The target is a methyltransferase FkbM domain-containing protein from Cyanophyceae, possibly a single domain of it: MGIRSKIRQFLKKRCPWKFVRSPFLRYFAFQDPIDCIFYALSLTQQPFFIQVGANDGINGDPIYPFILKWNWSGVKVEPVRYIFQELEKNFKDFSNIILENSAIAHTNNSQKFYYLKQDSAAPEWYSQLGSFSLPTILKHAQWIPDLEERLMTSDVPCLTFEELCDKHHIHHIDVIHIDTEGYDFEIIKLIDFEKFRPAIVLYEHKHLNVSDQHLCRQHLESFGYQFISTSRDTLAVLESPQLHKAWNIVIGTR

The starting design is a 64-residue helical minibinder: MLTREELKKKIKEYLKKYFGNVTMSDEDMDHALDLAEAYQKDGFDAYDAVEKALDQQAKEDLQS

Modelled complex:
């Protein structure tokens, strides 16, 4: 190995993204760290996911492109009936996707859930606001002038995270994605990370107060997770030989 | 089966369509073309062969 090769190896350790030959990895590493890590995981296996708060499963869904291209398998959980009907329509031909019409909660008792009524003329994001907390949905009044006219409540069936896994015979999880409008940390606390050890946990930190953001990271960190955050989301990645290189590439662009 | 030059055009069109102005060095393009030609011999059509070649190149980056 000549001296130019030794210099190249030194620079590769300091600037790993400059020595990436794949245009896909270079693009994702700079544009979207979540897509980069998901892509890297897809290259070596068929990931199994659990998604809590799936909505229609398509719009704004970070997992959907990987289902289409990489045949990811998993469970999509959505408690609101009319939204779940849309989810069923969108995934009727996907035998590898389990659809669950319930909410994930601390108990399996039915509970009140707050959401906005079905309206095809409304902005798409209105359907994404469902919550166990009335104050949480009411915070959107500054953006939705007629929010109170749109507000609905229903009792929704609930499962604990363990019960969801037992029901669908889930013993291994690669990716957990949570998008529950501020209930994310409560769901994360329900997950037995010693038992399952998903490679990736993706959750929306934007709706958590600063204290809960810190506590949530501290909780996951105690199980060995490292973090990348966007303005809205936190990507928690469990250190592994499989994801080590992709992680270093992504961190190197930050 | 597309020729090497036709495959190169397909790779450039693919990158432009989905990734904008992302480019490849000549060395990296030659490697991707070698992979795409091999995938065509394995029975994949040109579009699938290009995608598989680019994905294999990413896999190699992650394993190196």
């Amino acid at each position: 190995m000549g001296i130019r090769s030794k210099i190249r190896q030194f620079l590769k350790k300091r600037c790993p993204w400059k020595f990436v030959r794949s245009p896909f990895l270079r693009y994702f590493a700079f544009q979207d760290p979540i897509d980069c890590i998901f892509y890297a995981l897809s290259l070596t296996q068929q990931p199994f996911f659990i998604q809590v708060g799936a909505n229609d499963g398509i719009n704004g869904d970070p997992i959907y492109p990987f289902i289409l291209k990489w045949n990811w398998s998993g469970v999509k959980v959505e408690p609101v009936r009319y939204i779940f009907q849309e989810l069923e329509k969108n995934f009727k031909d996907f035998s590898n996707i389990i659809l669950e019409n319930s909410a994930i909660a601390h108990t399996n008792n039915s509970q009140k859930f707050y959401y906005l009524k079905q309206d095809s003329a409304a902005p798409e994001w209105y359907s994404q606001l469902g919550s166990f907390s009335l104050p949480t949905i009411l915070k959107h009044a500054q953006w939705i002038p007629d929010l109170e006219e749109r507000l609905m409540t229903s009792d929704v069936p609930c499962l604990t995270f363990e019960e969801l896994c037992d029901k669908h015979h889930i013993h291994h999880i690669d990716v957990i994605h949570i998008d529950t409008e501020g209930y994310d940390f409560e769901i994360i606390k329900l997950i037995d990370f010693e038992k399952f050890r998903p490679a990736i946990v993706l959750y929306e930190h934007k709706h958590l107060n600063v204290s809960d953001q810190h506590l949530c990271r501290q909780h996951l960190e105690s199980f060995g997770y490292q973090f990348i955050s966007t303005s809205r989301d936190t990507l928690a990645v469990l250190e592994s030989p499989q994801l080590h290189k992709a992680w270093n590439i992504v961190i190197g662009t930050r | 089966m597309l020729t090497r030059e036709e495959l190169k055009k397909k790779i450039k069109e693919y990158l432009k369509k989905y990734f904008g102005n992302v480019t490849m060095s000549d060395e990296d393009m030659d490697h991707a073309l070698d992979l795409a030609e091999a995938y065509q011999k394995d029975g994949f059509d040109a579009y699938d062969a290009v995608e598989k070649a680019l994905d294999q190149q990413a896999k190699e980056d992650l394993q190196s």

The site joins a target loop (Arg21, Ser22) to a largely hydrophobic helical stretch running from Pro23 to Phe28. Target Tyr39, Ala40, Leu43, Lys69, Trp70, Lys245, Ala246 and Ile249 complete the surface. The binder lays its third helix across this area, with further contacts from helix 1, the loop after it and helix 2.

None of these binders has been made or assayed; all structures and binding effects are computed. Each design is compared with the baseline, the best design up to that point, and every mutation is in the binder.

## Design 1

With p.His31Tyr + p.Leu62Lys, the binder is predicted to bind much more weakly. His31, in helix 2, only grazes target Arg21, whereas Leu62, in helix 3, nestles among target Leu25, Ala40, Lys245 and Ala246. The variant has no reliable bound structure. A positive charge in that mostly nonpolar spot, beside another lysine, is a plausible cause, though Tyr31 may contribute.

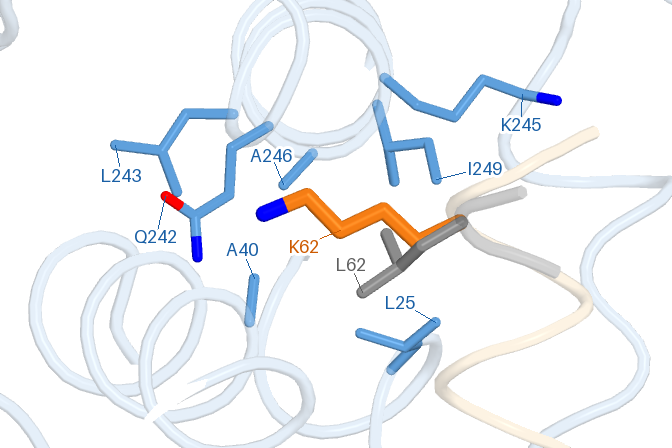
p.Leu62Lys laid onto the baseline pose near target Leu25, Ala40 and Lys245, with the old side chain gray, the new one orange and target residues blue. Only one of the repeated predictions is pictured each time, with dashes for its possible hydrogen bonds; some don't hold up in repeat predictions, and the text doesn't count them.

## Design 2

The pair p.Val22Lys + p.Lys59Ile is expected to reduce affinity. In the binder's loop, Val22 rests on target Pro23 and Tyr27, but lysine finds no lasting partner. In helix 3, Ile59 meets target Leu43 more fully than Lys59 does. Elsewhere, binder Asp55 loses its salt bridge to target Lys69 and its contact with Trp70. These losses may outweigh the gains, which include a hydrogen bond from binder Tyr14 to target Lys69.

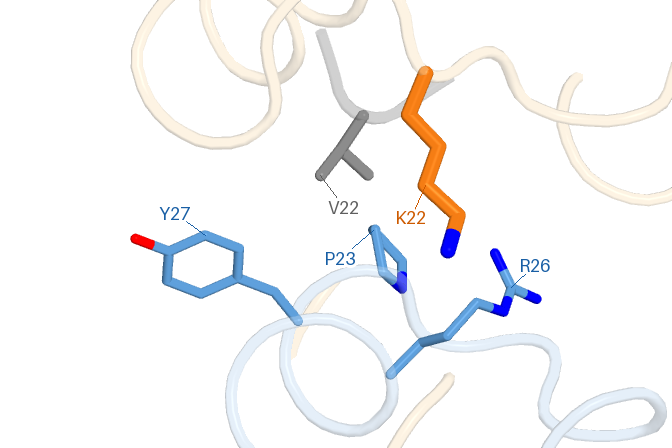
p.Val22Lys beside target Pro23, Arg26 and Tyr27.

## Design 3

On its own, p.Leu62Pro is predicted to be severely damaging, and the complex cannot be modelled with confidence. Proline lacks leucine's reach toward target Leu25, Ala40 and Ala246, and its backbone nitrogen cannot donate a helical hydrogen bond. It probably costs both packing and the shape of the end of helix 3.

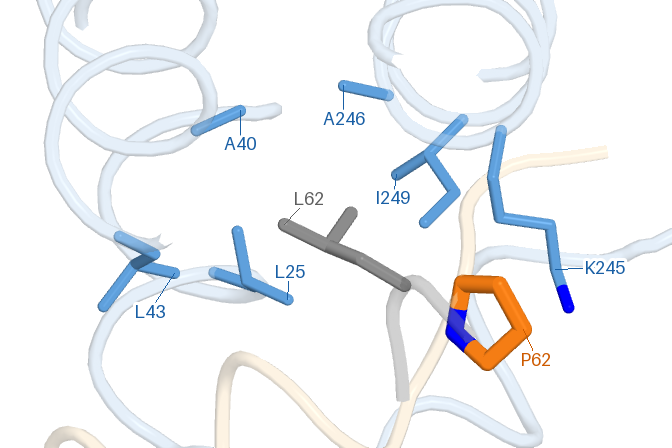
p.Leu62Pro laid onto the baseline pose among target Leu25, Ala40, Lys245 and Ala246.

## Design 4

Combining p.Val22Gly + p.Gln57Met is expected to enhance affinity. Glycine gives up valine's contacts with target Pro23 and Tyr27, but binder Tyr18 now reaches target Phe24 and Tyr27, and binder Phe19 reaches Pro23. In helix 3, Met57 keeps glutamine's contact with target Arg21 and adds Ser22. A more flexible loop may let the aromatic rings settle, though neither mutation is isolated. Since Val22 proves dispensable here, its lost contacts alone are unlikely to explain design 2. Both mutations enter the baseline.

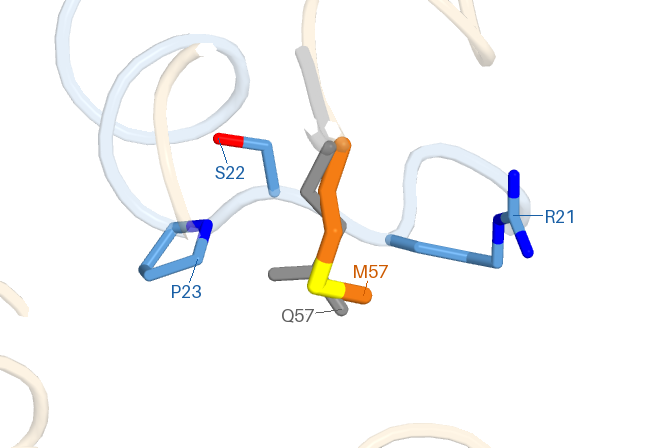
p.Gln57Met next to target Arg21, Ser22 and Pro23.

## Design 5

A binder carrying p.Asp55Arg + p.Ser64Asp is predicted to bind far more weakly. Asp55, in helix 3, hydrogen-bonds to target Tyr39, pairs with Lys69 and touches Phe24, Leu43 and Trp70. Terminal Ser64 hydrogen-bonds through its backbone to target Lys245. No dependable pose emerges for the variant. Arginine would bring bulk and a like charge close to Lys69, making it the likelier culprit of the two.

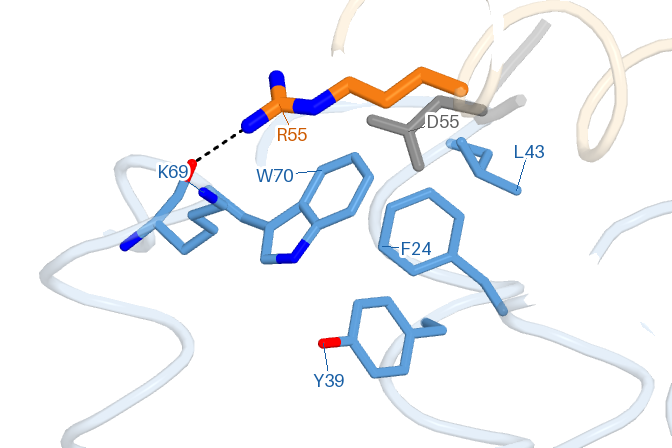
p.Asp55Arg with target Tyr39, Leu43, Lys69 and Trp70.

## Design 6

The single mutation p.Asp28Gln is predicted to be damaging. Asp28, in helix 2, lies against target Arg21; glutamine leaves that partner and merely brushes target Phe24. The binder shifts, making some new contacts but pulling Tyr14 and Tyr18 off target Phe24, and Leu15 off target Pro23. A negative charge near Arg21 may help position this baseline.

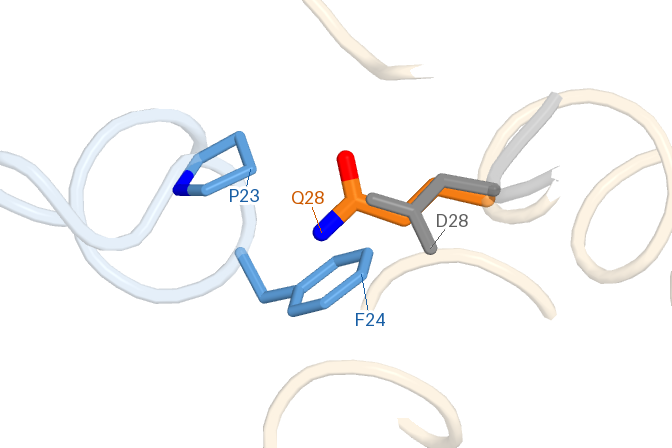
p.Asp28Gln near target Pro23 and Phe24, with the old binder laid onto the new pose.

## Design 7

Introducing p.Ala58Leu is expected to reduce affinity sharply. Ala58 points from helix 3 directly at target Leu25 and Tyr39, and with leucine there the binder has no convincing placement. Both side chains are nonpolar, so size is the likely problem: a methyl group fits where a larger branch would push the helix away.

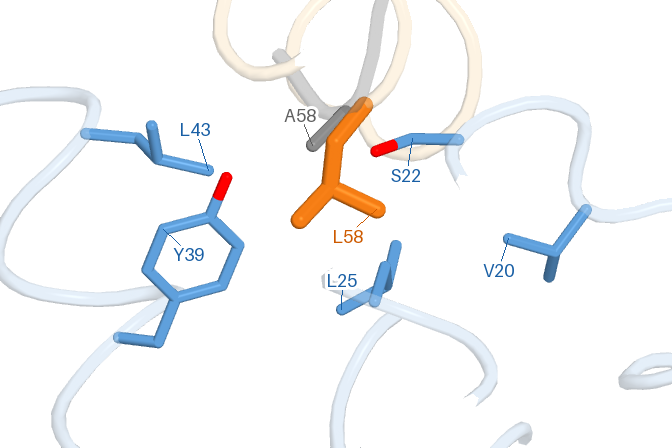
p.Ala58Leu laid onto the baseline pose beside target Leu25, Tyr39 and Leu43.

## Design 8

Together, p.Asp55Thr + p.Glu60Gln are predicted to be highly damaging. Thr55 makes only glancing contact with target Tyr39, Leu43 and Trp70, without aspartate's hydrogen bond to Tyr39 or salt bridge to Lys69. Farther along helix 3, Gln60 loses glutamate's salt bridge to target Arg21. Binder Asp28 gains a bridge to Arg21 while binder Asp61 loses one. Removing acids that face basic residues plausibly explains the result, but their shares cannot be separated.

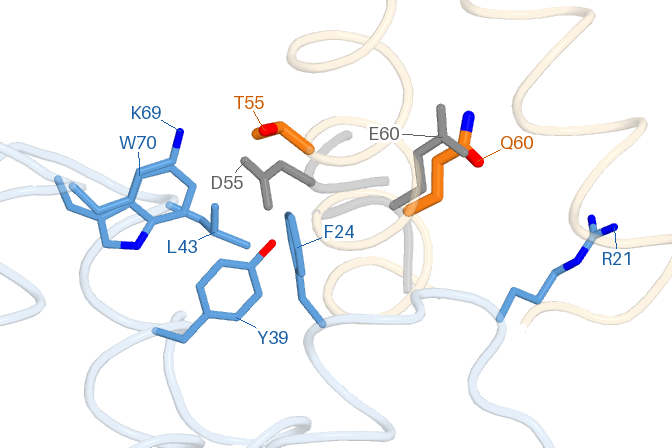
p.Asp55Thr + p.Glu60Gln with target Arg21, Tyr39, Lys69 and Trp70.

## Design 9

With p.Glu51Phe + p.Ala58Pro, much weaker binding is predicted, and no trustworthy complex forms. Phenylalanine cannot replace the salt bridge from Glu51, in helix 3, to target Lys69. Proline would probably distort the same helix just where Ala58 meets target Leu25 and Tyr39. Either could be enough.

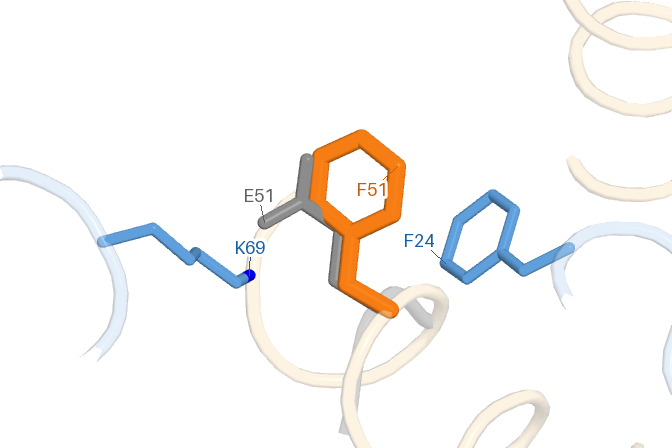
p.Glu51Phe laid onto the baseline pose near target Phe24 and Lys69.

## Design 10

The helix 3 pair p.Leu54Met + p.Lys59Arg is predicted to be advantageous. Met54 preserves leucine's contacts with target Pro23 and Phe24 and the backbone hydrogen bond to Ser22. Lys59 hardly reaches target Leu43, whereas Arg59 lies against it and hydrogen-bonds to its backbone. That bond is an attractive explanation, although methionine may help too. Among other adjustments, binder Asp28 gains a salt bridge to target Arg21, Asp55 loses its bridge to target Lys69, and Tyr18 leaves the target's aromatic rings. Both mutations are carried forward.

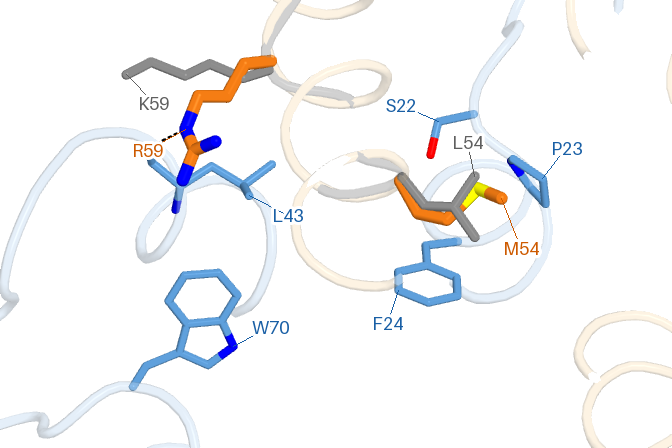
p.Leu54Met + p.Lys59Arg with target Ser22, Pro23, Phe24 and Leu43.

## Design 11

After p.Arg59Lys + p.Glu60Asp, the binder is predicted to bind more weakly. Both mutations preserve charge but shorten the side chain. Lys59 loses the hydrogen bond and most of the contact with target Leu43, while Asp60 loses glutamate's marginal contact with target Arg21. The larger loss is at position 59, suggesting that arginine's reach and guanidinium group matter beyond its charge.

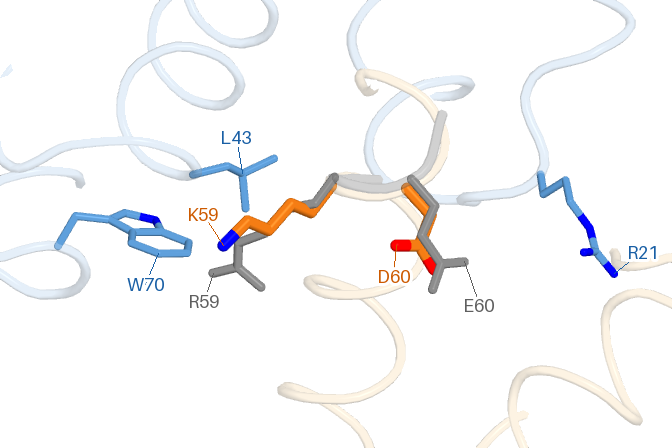
p.Arg59Lys + p.Glu60Asp with target Arg21, Leu43 and Trp70.

## Design 12

A steep drop in affinity is expected from p.Tyr14Val + p.Glu51Ala. Tyr14, in helix 1, rests on target Phe24, and Glu51 pairs with target Lys69. Valine offers much less surface than the ring, and alanine has no charge. The variant's position on the target is uncertain, so the loss cannot be traced to either mutation.

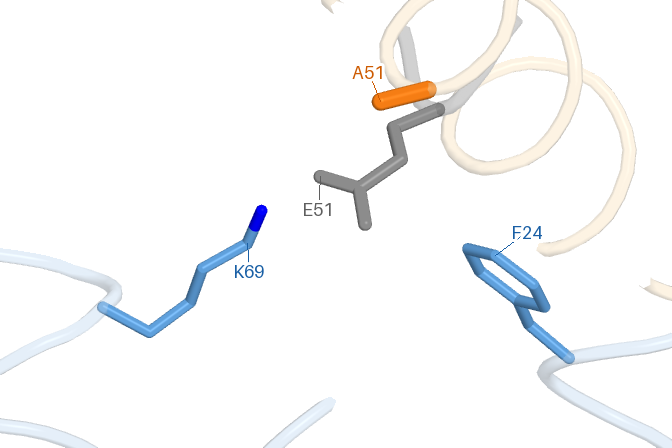
p.Glu51Ala laid onto the baseline pose near target Phe24 and Lys69.

## Design 13

The combination p.Phe19Met + p.Asp61Met is predicted to be very damaging. The binder's loop residue Phe19 sits against target Phe24 and Tyr27. Asp61, in helix 3, touches target Val20, Arg21 and Leu25 and hydrogen-bonds to the backbone of Arg21 and Ser22. Methionine supplies neither an aromatic face nor a carboxylate, but without a credible pose it is unclear which absence matters.

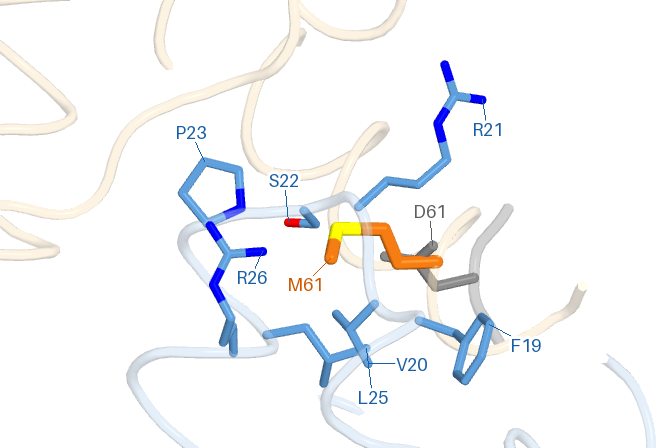
p.Asp61Met laid onto the baseline pose beside target Val20, Arg21, Ser22 and Leu25.

## Design 14

With p.Asp61Phe alone, the binder is predicted to bind more tightly. The pose shifts, and position 61 trades aspartate's hydrogen bonds to the target loop for a place among target Phe24, Leu25, Phe28, Lys245 and Ile249, plus a backbone hydrogen bond to Lys245. Binder Met57 reaches target Phe24, and Asp55 regains its salt bridge to target Lys69.

Burying the ring in this hydrophobic patch apparently outweighs the contacts given up, including those of binder Tyr14 with target Phe24 and binder Asp28 with target Arg21. Losing aspartate's hydrogen bonds therefore seems insufficient to explain design 13. Phe61 joins the baseline.

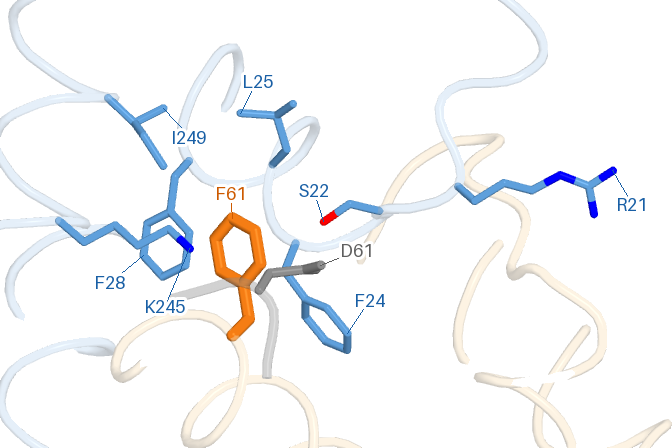
p.Asp61Phe among target Phe24, Leu25, Phe28, Lys245 and Ile249.

## Design 15

The charge reversal p.Glu27Lys is predicted to be tolerated, leaving binding about the same. Neither side chain at this helix 2 position holds a contact with the target, which probably explains the indifference. The baseline keeps Glu27.

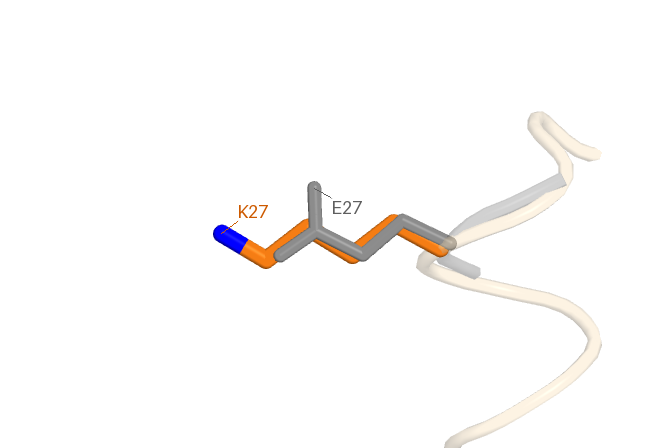
p.Glu27Lys, with no target residue close enough to be drawn.

## Design 16

Pairing p.Asp42Glu + p.Arg59Lys is expected to reduce affinity greatly. Position 42, in helix 2, stays clear of the target with either acid. Lys59 touches target Leu43 but lacks arginine's hydrogen bond to its backbone. Binder Phe61 also loses target Phe28, and Ser64 loses its backbone bond to target Lys245. As in design 11, this points toward arginine at 59, although an indirect effect of Glu42 remains possible.

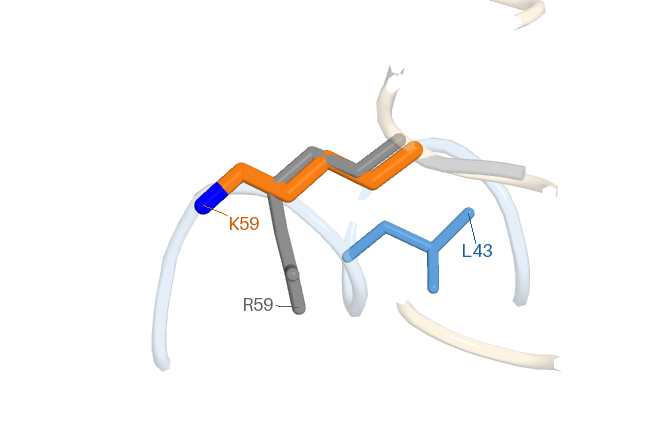
p.Arg59Lys beside target Leu43.

## Design 17

A binder with p.Phe61Val is predicted to bind far more weakly. Valine abandons the ring's contacts with target Phe24, Leu25, Phe28 and Ile249 and only skims Lys245. The pose shifts, and binder Met24 leaves target Pro23. Hydrophobicity alone seems inadequate here: valine is probably too short to fill the patch, and it is also less suited to a helix.

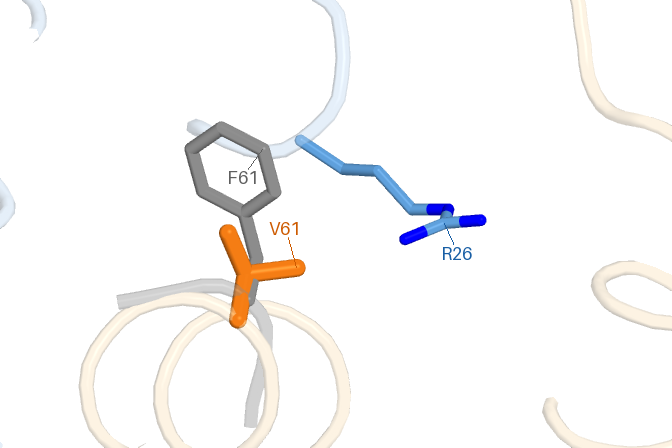
p.Phe61Val near target Arg26, with the old binder laid onto the new pose.

## The final design

The best overall is design 14, which carries p.Val22Gly + p.Leu54Met + p.Gln57Met + p.Lys59Arg + p.Asp61Phe. Its interface is modelled with confidence, and it is predicted to bind much more tightly than the starting design.

Final sequence: MLTREELKKKIKEYLKKYFGNGTMSDEDMDHALDLAEAYQKDGFDAYDAVEKAMDQMAREFLQS

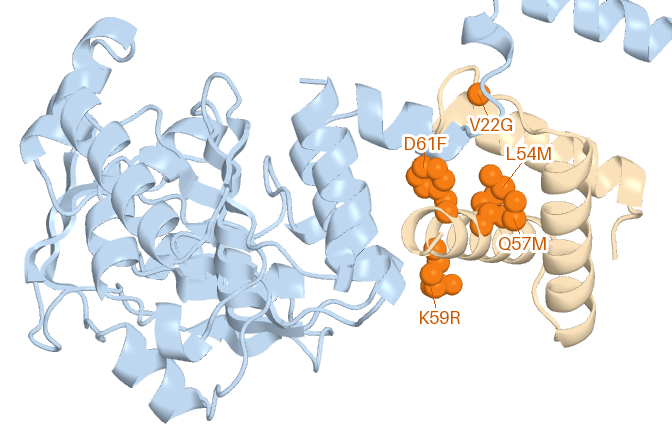
The final complex, with the target pale blue, the binder pale orange and side chains that differ from the start as orange spheres.

## What this target wants

The predictions favor an intact helix 3 with a nonpolar face fitted closely to the target. Position 61 suits a large aromatic ring that reaches target Phe24, Leu25, Phe28 and Ile249. Position 58 suits a small side chain against target Phe24 and Tyr39, and position 62 a leucine beside target Phe28, Ala40 and Ala246. Binder Met54 and Met57 cover target Phe24, while Leu15, Phe19 and Met24 gather around target Pro23.

Around this core, the predictions favor acids at binder positions 51 and 55 facing target Lys69, with Asp55 also bonding to Tyr39, and arginine at 59 reaching the backbone of target Leu43. These polar preferences are less certain because they come from paired mutations. Binder position 27 accepts either charge.

The changes to avoid are added bulk at 58, a small side chain such as valine at 61, proline within helix 3 and, probably, positive charge at 55 or 62.